A histidine sits on a helix of our target, an SprT-like family protein, in a patch it shares with tyrosines and a methionine. Its ring can both pack against a partner and form hydrogen bonds. The binder facing it is an antibody Fv. All structures and binding effects here come from computation, and none has been measured at the bench.

Target sequence: MKRELNDIFKAYIVQLIIDKKTEKAIESLSQFYEIRPPDIVVGTIKGKRRTVYAVYVHRESRIYCINSEIFYNPFIIMHEFYHHLRTTAGVHKGSEKHANMYARDFIDAYKTIINVGQKHEDA

Starting antibody: VH: EVQLVQSGAEVKKPGASVKVSCKASGYNFIFLTYHWVRQAPGQGLEWIGGIEPITGKAIYRRKFQGRVTMTADTSTSTVYMELSSLRSEDTAVYYCARELMGALAYWGQGTLVTVSS VL: DVQVTQSPSSLSASVGDRVTITCRSSQSLVDDYDDNQLSWYLHKPGKAPQLLIYEASIRASGVPDRFSGSGSGTDFTLTISSLQPEDFATYYCMQSYEDPFTFGQGTKVEIK

Backbone model:
């Protein structure tokens, strides 16, 4: 997906999750893509490996997070949102590699914006 | 629901300028990218440029560089395209469009600009 | 600049026909996510263009399933499986891999 999100928008989404506003982050991002937002809950799914921190279940359009720490983890939330984004197009194109790239793009944008803010305060 | 509503038709003389507006409805205006595309009579679609309202950054096709200016007004959710030093070959229907997933998913109704001597 | 070239420039067809239009790019349109940055549009005189297909193969919302896109890299195809009366129009491909975005020359689909 070469379609580029603006770094300020990515940083805004990450900031919402850091501020424990994960549902607002998901809603805002879904509005940007003009898709139905996924549900997100703390819970486990029978049959999933214990090492799975989060999973997206396409037939429920839902992200399951193993606990609240994961529920507010920007990297993991963006990773699972990518699977939602690529599943709702009717084609399962999502890969773990691209989900990680997507999540890293958001984290890197956030770090970039914070560094600019620190530079202005130092000046 | 996204709508892009453009300003009305314009008749101009060679050498004049024209400024076309495109008002977006909905939310997230500042974070979206908007494009301008034209179609001259008997011709195909031609991309003119695009603007990112949050940064004010615009990119123009080389042939229009120096004659086109794109701006955005976040308070009114409106993007503008101004084309100067008009020539008869600039007669066209001008469209604004909104980018989604690398494509132009939503289009304005078009604005006819006629340049005649 | 990336150039895209359509073929044919025009065609005549009857309602119910299968129609195939090709688009060839001067370079690969595959991005870092392995997605093809190519889209297809329908355009009728007096109306705004309408997005049909994005990322080479994904139908836009509300587009009938008789429209399909395929291809990767430099060679792309739009297929209309059973042409309907409302499908007589000019079709364009567009690349969005890099600025400036560029359209193909168009393919006019006319009633036979």
């Amino acid at each position: 997906m070469k379609r580029e999100l603006n770094d300020i928008f990515k940083a805004y989404i990450v900031q919402l999750i850091i501020d424990k506003k994960t549902e607002k982050a998901i809603e805002s991002l879904s509005q940007f893509y003009e898709i139905r937002p996924p549900d997100i809950v703390v819970g486990t799914i029978k049959g999933k490996r214990r090492t799975v921190y989060a999973v997206y279940v396409h037939r429920e359009s839902r992200i399951y997070c193993i606990n609240s720490e994961i529920f507010y983890n920007p990297f993991i939330i963006m990773h699972e949102f990518y699977h939602h984004l690529r599943t709702t197009a009717g084609v399962h194109k999502g890969s773990e590699k691209h989900a990680n790239m997507y999540a890293r793009d958001f984290i890197d944008a956030y770090k970039t914006i914070i560094n600019v803010g620190q530079k202005h305060e130092d000046a | 629901e996204v709508q892009l509503v453009q300003s009305g038709a314009e008749v101009k003389k060679p050498g004049a300028s024209v400024k076309v507006s495109c008002k977006a409805s909905g939310y997230n205006f500042i974070f979206l990218t908007y494009h301008w595309v034209r179609q001259a009579p008997g011709q195909g679609l031609e991309w003119i440029g695009g603007i990112e309202p949050i940064t004010g950054k615009a990119i123009y096709r080389r042939k229009f560089q120096g004659r086109v200016t794109m701006t955005a007004d976040t308070s009114t959710s409106t993007v503008y395209m101004e084309l100067s030093s008009l020539r008869s070959e600039d007669t066209a229907v001008y469209y604004c469009a909104r980018e989604l997933m690398g494509a132009l998913a939503y289009w304005g109704q078009g604005t006819l600009v006629t340049v005649s001597s | 600049d990336v150039q895209v070239t359509q073929s044919p420039s025009s065609l005549s067809a009857s309602v119910g026909d299968r129609v195939t239009i090709t688009c060839r790019s001067s370079q690969s349109l595959v991005d870092d996510y392995d997605d093809n940055q190519l889209s297809w549009y329908l355009h009728k005189p007096g109306k705004a263009p309408q997005l049909l297909i994005y990322e080479a193969s994904i139908r836009a919302s509300g587009v009938p399933d008789r429209f399909s896109g395929s291809g990767s890299g430099t060679d792309f195809t739009l297929t209309i499986s059973s042409l309907q009366p409302e499908d007589f129009a000019t079709y364009y491909c567009m690349q969005s891999y890099e600025d400036p975005f560029t359209f193909g020359q168009g393919t006019k689909v006319e009633i036979k």

Numbering runs sequentially along each chain. Antibody residues are marked heavy or light, and unmarked residues belong to the target. Each step mutates the current lead, the best design so far.

Is heavy N28L a favourable change, given that this CDR-H1 asparagine only grazes S28, Q31 and F32? Yes, it is predicted to be favourable, and it becomes the current lead. Leucine settles against Q31 and F32, probably offering the aromatic ring a better nonpolar partner. The gain comes although heavy E99 loses its salt bridge to R3.

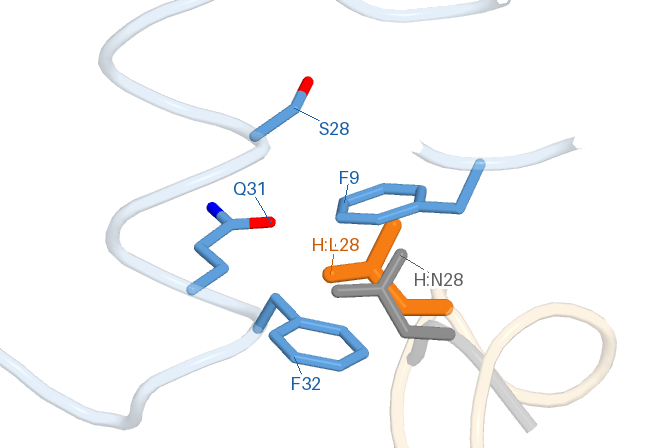
Heavy N28L beside F9, S28, Q31 and F32, with the old side chain gray, the new one orange and target residues blue. Here and below, any dashes link polar atoms that lie close in one sampled model; only those that persist from model to model count as bonds in the text.

If we introduce heavy L28S + heavy Y106H, replacing that leucine and a tyrosine resting on E34, should we expect improvement? No, expect a steep decline. The variant has no reliable modelled placement, and this step cannot separate the two mutations.

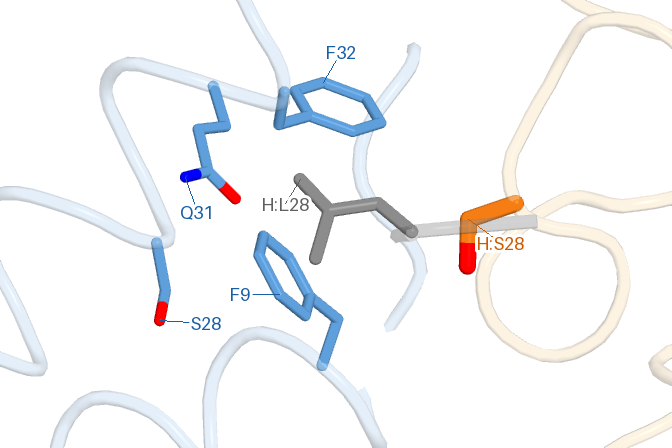
Heavy L28S with F9, S28, Q31 and F32.

Heavy F31 lies against I8, F9 and Y12, and its backbone hydrogen-bonds to N6. Does heavy F31V make the antibody bind better? No, predicted binding is far worse. No clear bound arrangement emerges, possibly because valine is too short to cover this hydrophobic patch.

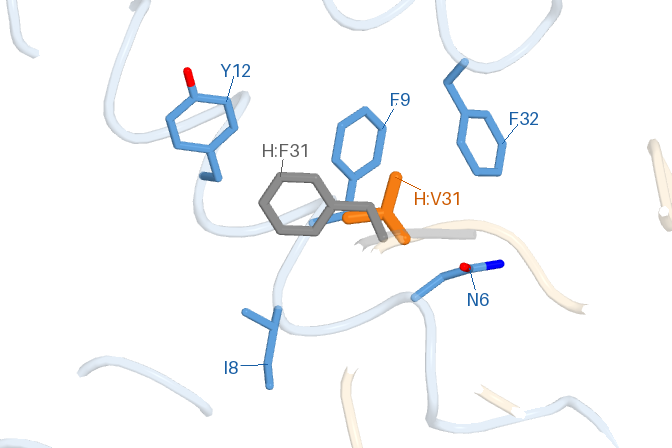
Heavy F31V among N6, I8, F9, Y12 and F32.

Would heavy L28S alone, removing the leucine next to Q31 and F32, give a firmer hold? No, the computed hold is much weaker, and the antibody's position is uncertain. Serine is thus enough to cause a large drop. Like the original asparagine it is polar, and this spot seems to prefer hydrophobic bulk.

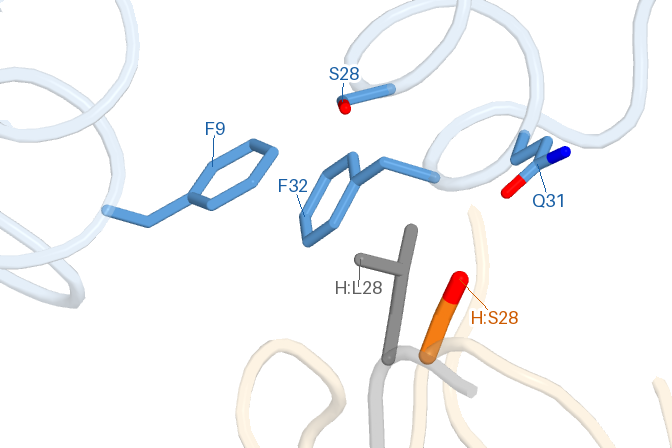
Heavy L28S laid onto the earlier design's pose, near F9, S28, Q31 and F32.

Is heavy F31R + heavy I54T harmful or helpful, when it replaces both the ring on I8, F9 and Y12 and an isoleucine touching I8? Very harmful, by prediction. There is no trustworthy structure to inspect, but both mutations bring polar groups to a greasy surface, and either could be responsible.

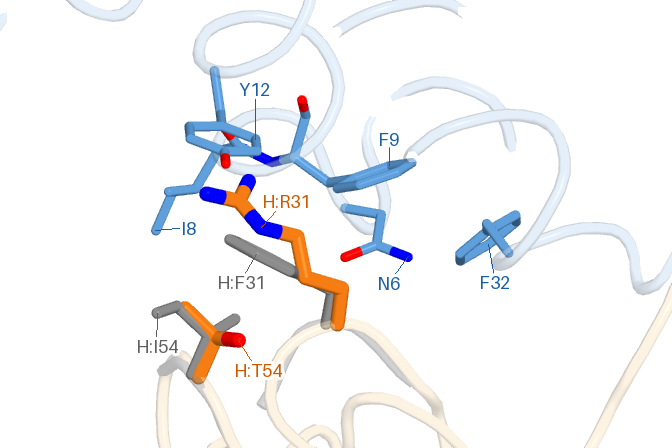
Heavy F31R + heavy I54T laid onto the earlier design's pose, with N6, I8, F9, Y12 and F32.

Could light D31L, at a CDR-L1 aspartate that now just brushes M1, be a favourable change? No, it is modelled as strongly unfavourable, with no settled binding mode. The aspartate's faint contact does not explain so large a loss.

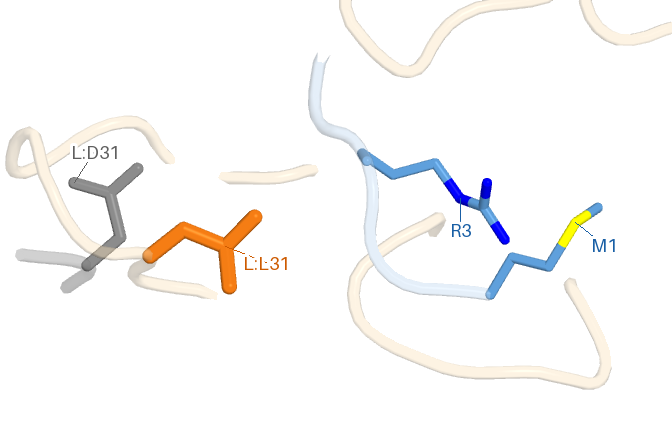
Light D31L near M1 and R3.

Should we expect improvement from heavy F31Y + light D32R, which alters the ring on I8, F9 and Y12 and an aspartate that hardly reaches H98 and M101? Yes, improvement is expected, and both mutations join the current lead. Tyrosine keeps the ring's packing, though the backbone bond to N6 goes and heavy E52 bonds to N6 instead. Arginine leans on M101 and forms salt bridges with E4 and D105, acidic neighbours that plausibly prefer a positive charge.

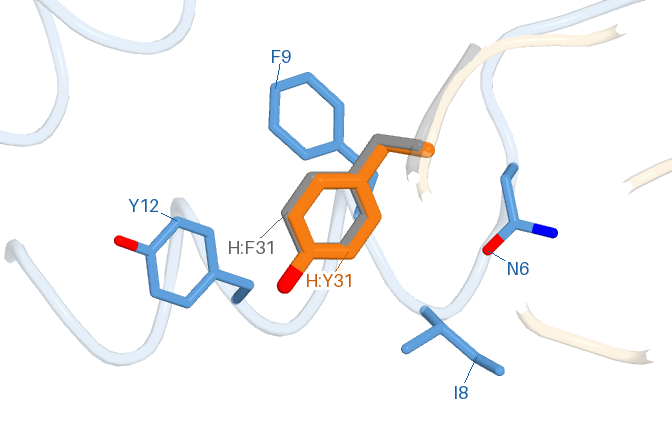
Heavy F31Y with N6, I8, F9 and Y12.

Does heavy Y31K, swapping out the tyrosine on I8, F9 and Y12, improve binding? No, computed binding falls sharply, leaving no dependable pose. A flexible, charged lysine is probably a poor substitute for a flat ring on this nonpolar patch.

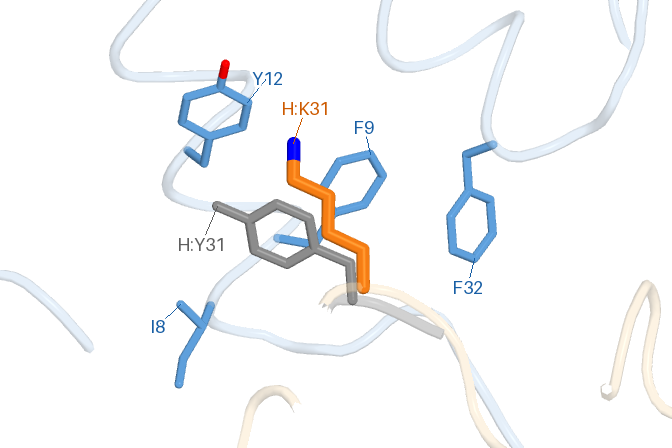
Heavy Y31K laid onto the earlier design's pose, beside I8, F9, Y12 and F32.

Light R32 pairs with E4 and D105, while light Y33 nestles among Y82, H98, M101 and Y102 and hydrogen-bonds to D105. Would light R32S + light Y33R grip more firmly? No, much less firmly in the prediction, which cannot place the antibody with confidence. Losing the salt bridges, the ring or both could account for it.

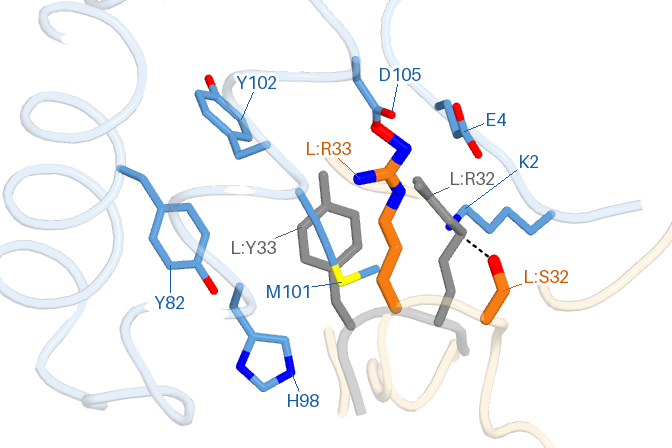
Light R32S + light Y33R with K2, E4, Y82, H98, M101, Y102 and D105.

Does light Y33V, changing only that tyrosine in the H98 patch, help or harm the complex? The predicted harm is large. No convincing pose remains, and the likely reason is that valine has neither the ring's breadth nor a hydroxyl for D105.

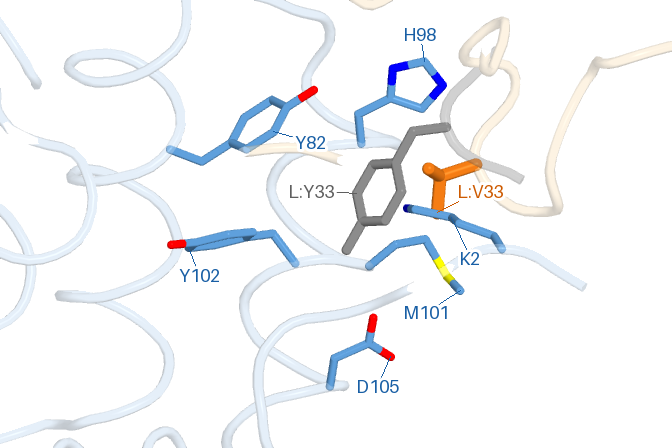
Light Y33V with K2, Y82, H98, M101, Y102 and D105.

Is heavy Y31F, taking the hydroxyl off the ring that meets I8, F9 and Y12, favourable? It is predicted to be neutral, so the current lead keeps tyrosine. Phenylalanine touches the same residues, suggesting that the ring is what counts and that light D32R supplied the gain in the earlier pair.

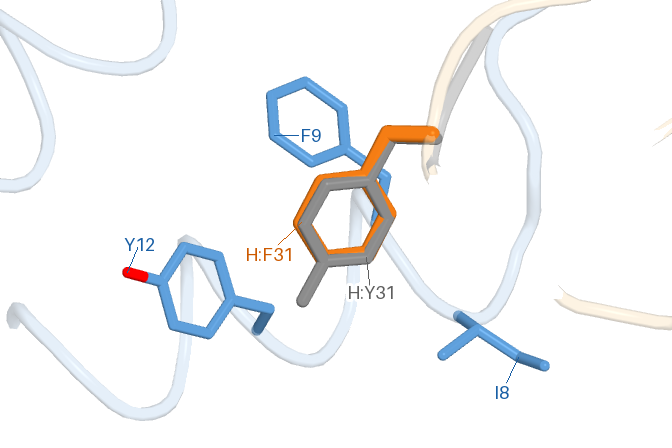
Heavy Y31F against I8, F9 and Y12.

Heavy L32 rests on F32, and light Y97 skims M1 and K2. If we make heavy L32Y + light Y97L, should the binder improve? Yes, we expect it to, and both are carried forward. Heavy Y32 still lies against F32 and adds a hydrogen bond to its backbone, while light L97 makes no lasting contact. Heavy Y31 trades Y12 for F32 and bonds to N6 through its backbone as heavy E52 loses its own bond there, and heavy L100 picks up E34. A closer fit around F32 may explain the gain, but neither mutation is tested alone.

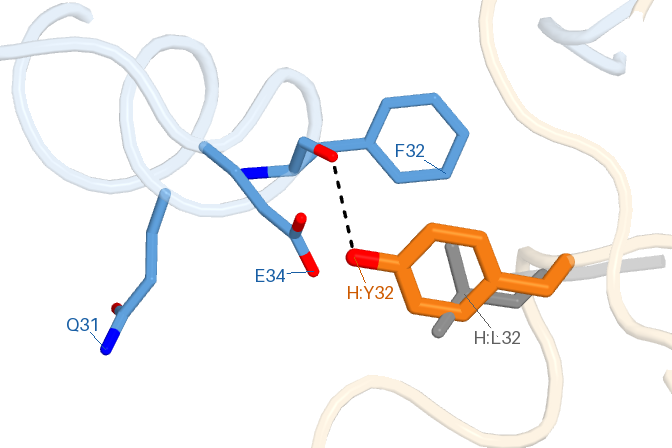
Heavy L32Y beside Q31, F32 and E34.

Does heavy I54L, reshaping the CDR-H2 side chain on I8, make binding better? No, modelled binding is worse. Leucine still reaches I8, but heavy Y27 leaves Q31, and heavy Y31 and heavy E52 lose contacts with N6. The different branching may nudge neighbouring loops out of place.

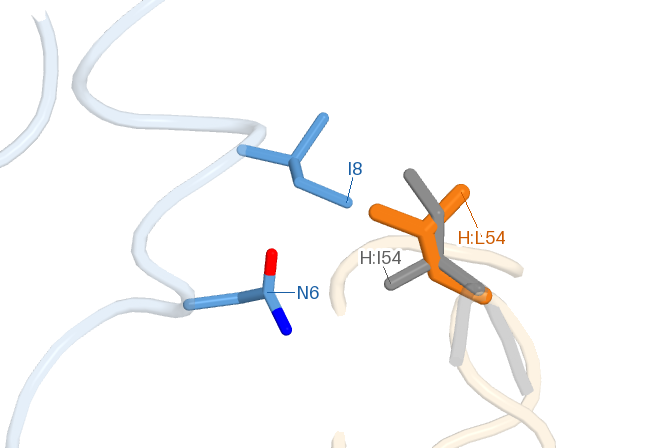
Heavy I54L near N6 and I8.

Would the antibody hold tighter with light Y33N + light D35Y, replacing the tyrosine in the H98 patch and an aspartate salt-bridged to R86? No, the predicted hold is looser. Asparagine keeps the backbone bond to H98 and adds a hydrogen bond to E4, but the ring's packing and the D105 bond disappear. The new tyrosine lies along R86 and hydrogen-bonds to it and Y82, while some heavy-chain contacts slip. The new bonds apparently fail to repay these losses.

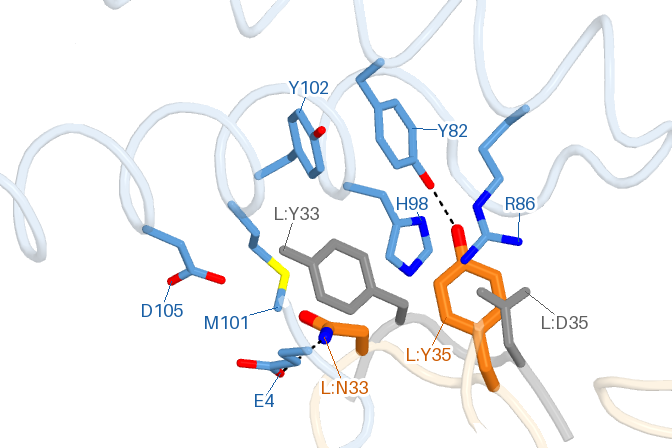
Light Y33N + light D35Y with E4, Y82, R86, H98, M101, Y102 and D105.

Is light R32Y + light I58W helpful or harmful, given that the arginine touches M101 and pairs with D105, and the isoleucine meets V91? Harmful, as computed. Tyrosine keeps M101 but loses the salt bridge, tryptophan contacts T88 and K93 instead of V91, and light Y33 parts from Y82. The missing charge is a plausible cause, though the bulky tryptophan could also contribute.

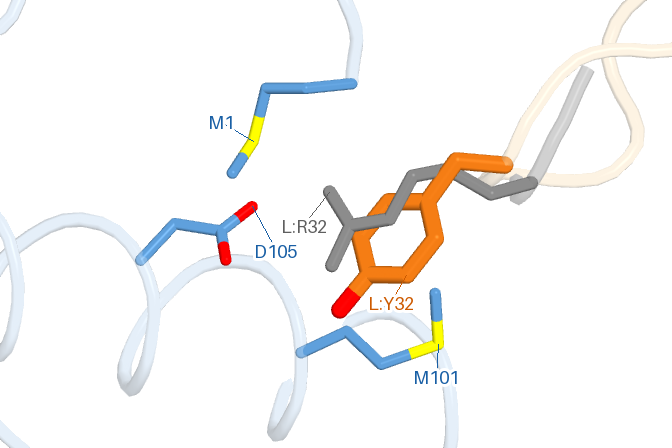
Light R32Y near M1, M101 and D105.

Is heavy I30E, at an isoleucine with only a glancing contact to N6, a favourable change? Yes, the prediction is favourable, and it becomes the current lead. Glutamate finds no steady partner on the target, so the contacts leave this gain unexplained.

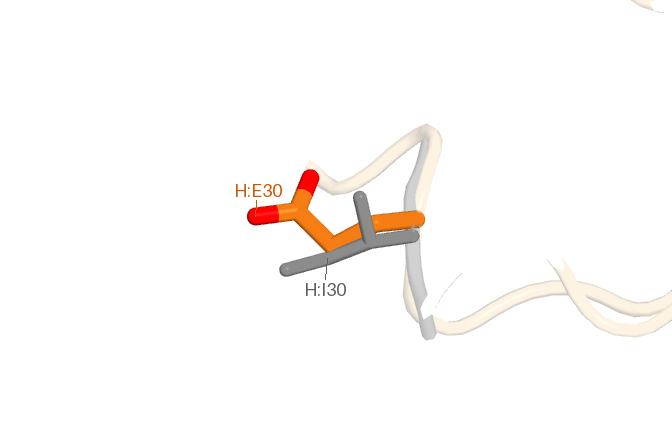
Heavy I30E, with no target residue close enough to be drawn.

The best design overall is therefore heavy N28L + heavy I30E + heavy F31Y + heavy L32Y + light D32R + light Y97L. It is predicted to be far better than the start, and its interface is modelled with confidence.

Final antibody: VH: EVQLVQSGAEVKKPGASVKVSCKASGYLFEYYTYHWVRQAPGQGLEWIGGIEPITGKAIYRRKFQGRVTMTADTSTSTVYMELSSLRSEDTAVYYCARELMGALAYWGQGTLVTVSS VL: DVQVTQSPSSLSASVGDRVTITCRSSQSLVDRYDDNQLSWYLHKPGKAPQLLIYEASIRASGVPDRFSGSGSGTDFTLTISSLQPEDFATYYCMQSLEDPFTFGQGTKVEIK

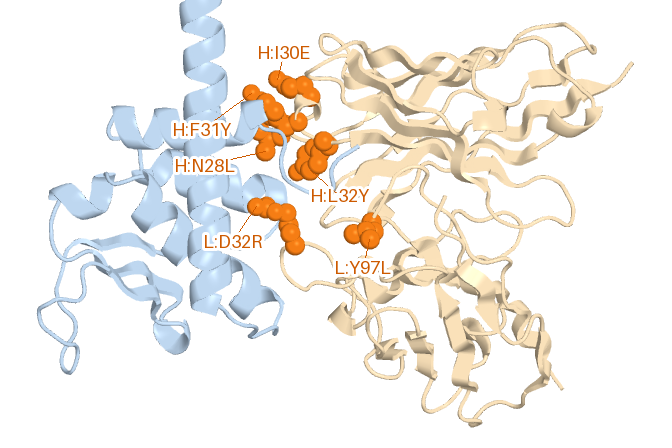
The whole final complex, with the target pale blue, the binder pale orange and side chains that differ from the start as orange spheres.

So what does this target want? On the surface formed by I8, F9 and F32, the predictions favour leucine at heavy 28, an aromatic ring at heavy 31 and isoleucine at heavy 54. Tyrosine at heavy 32 also appears to suit, though it arrives together with light L97. Around H98 and D105, they favour tyrosine at light 33 and a positive arginine at light 32. Further salt bridges complete the modelled interface: heavy R98 with E34, light D35 with R86 and K93, light E55 with R86, and light D99 with R3. Glutamate is preferred to isoleucine at heavy 30, without an evident partner.

The predictions argue against small polar residues at heavy 28, and against small or positively charged replacements for the rings at heavy 31 and light 33. They also discourage leucine at heavy 54 or light 31, a reminder that even a conservative swap, or one at the edge of the interface, can be costly.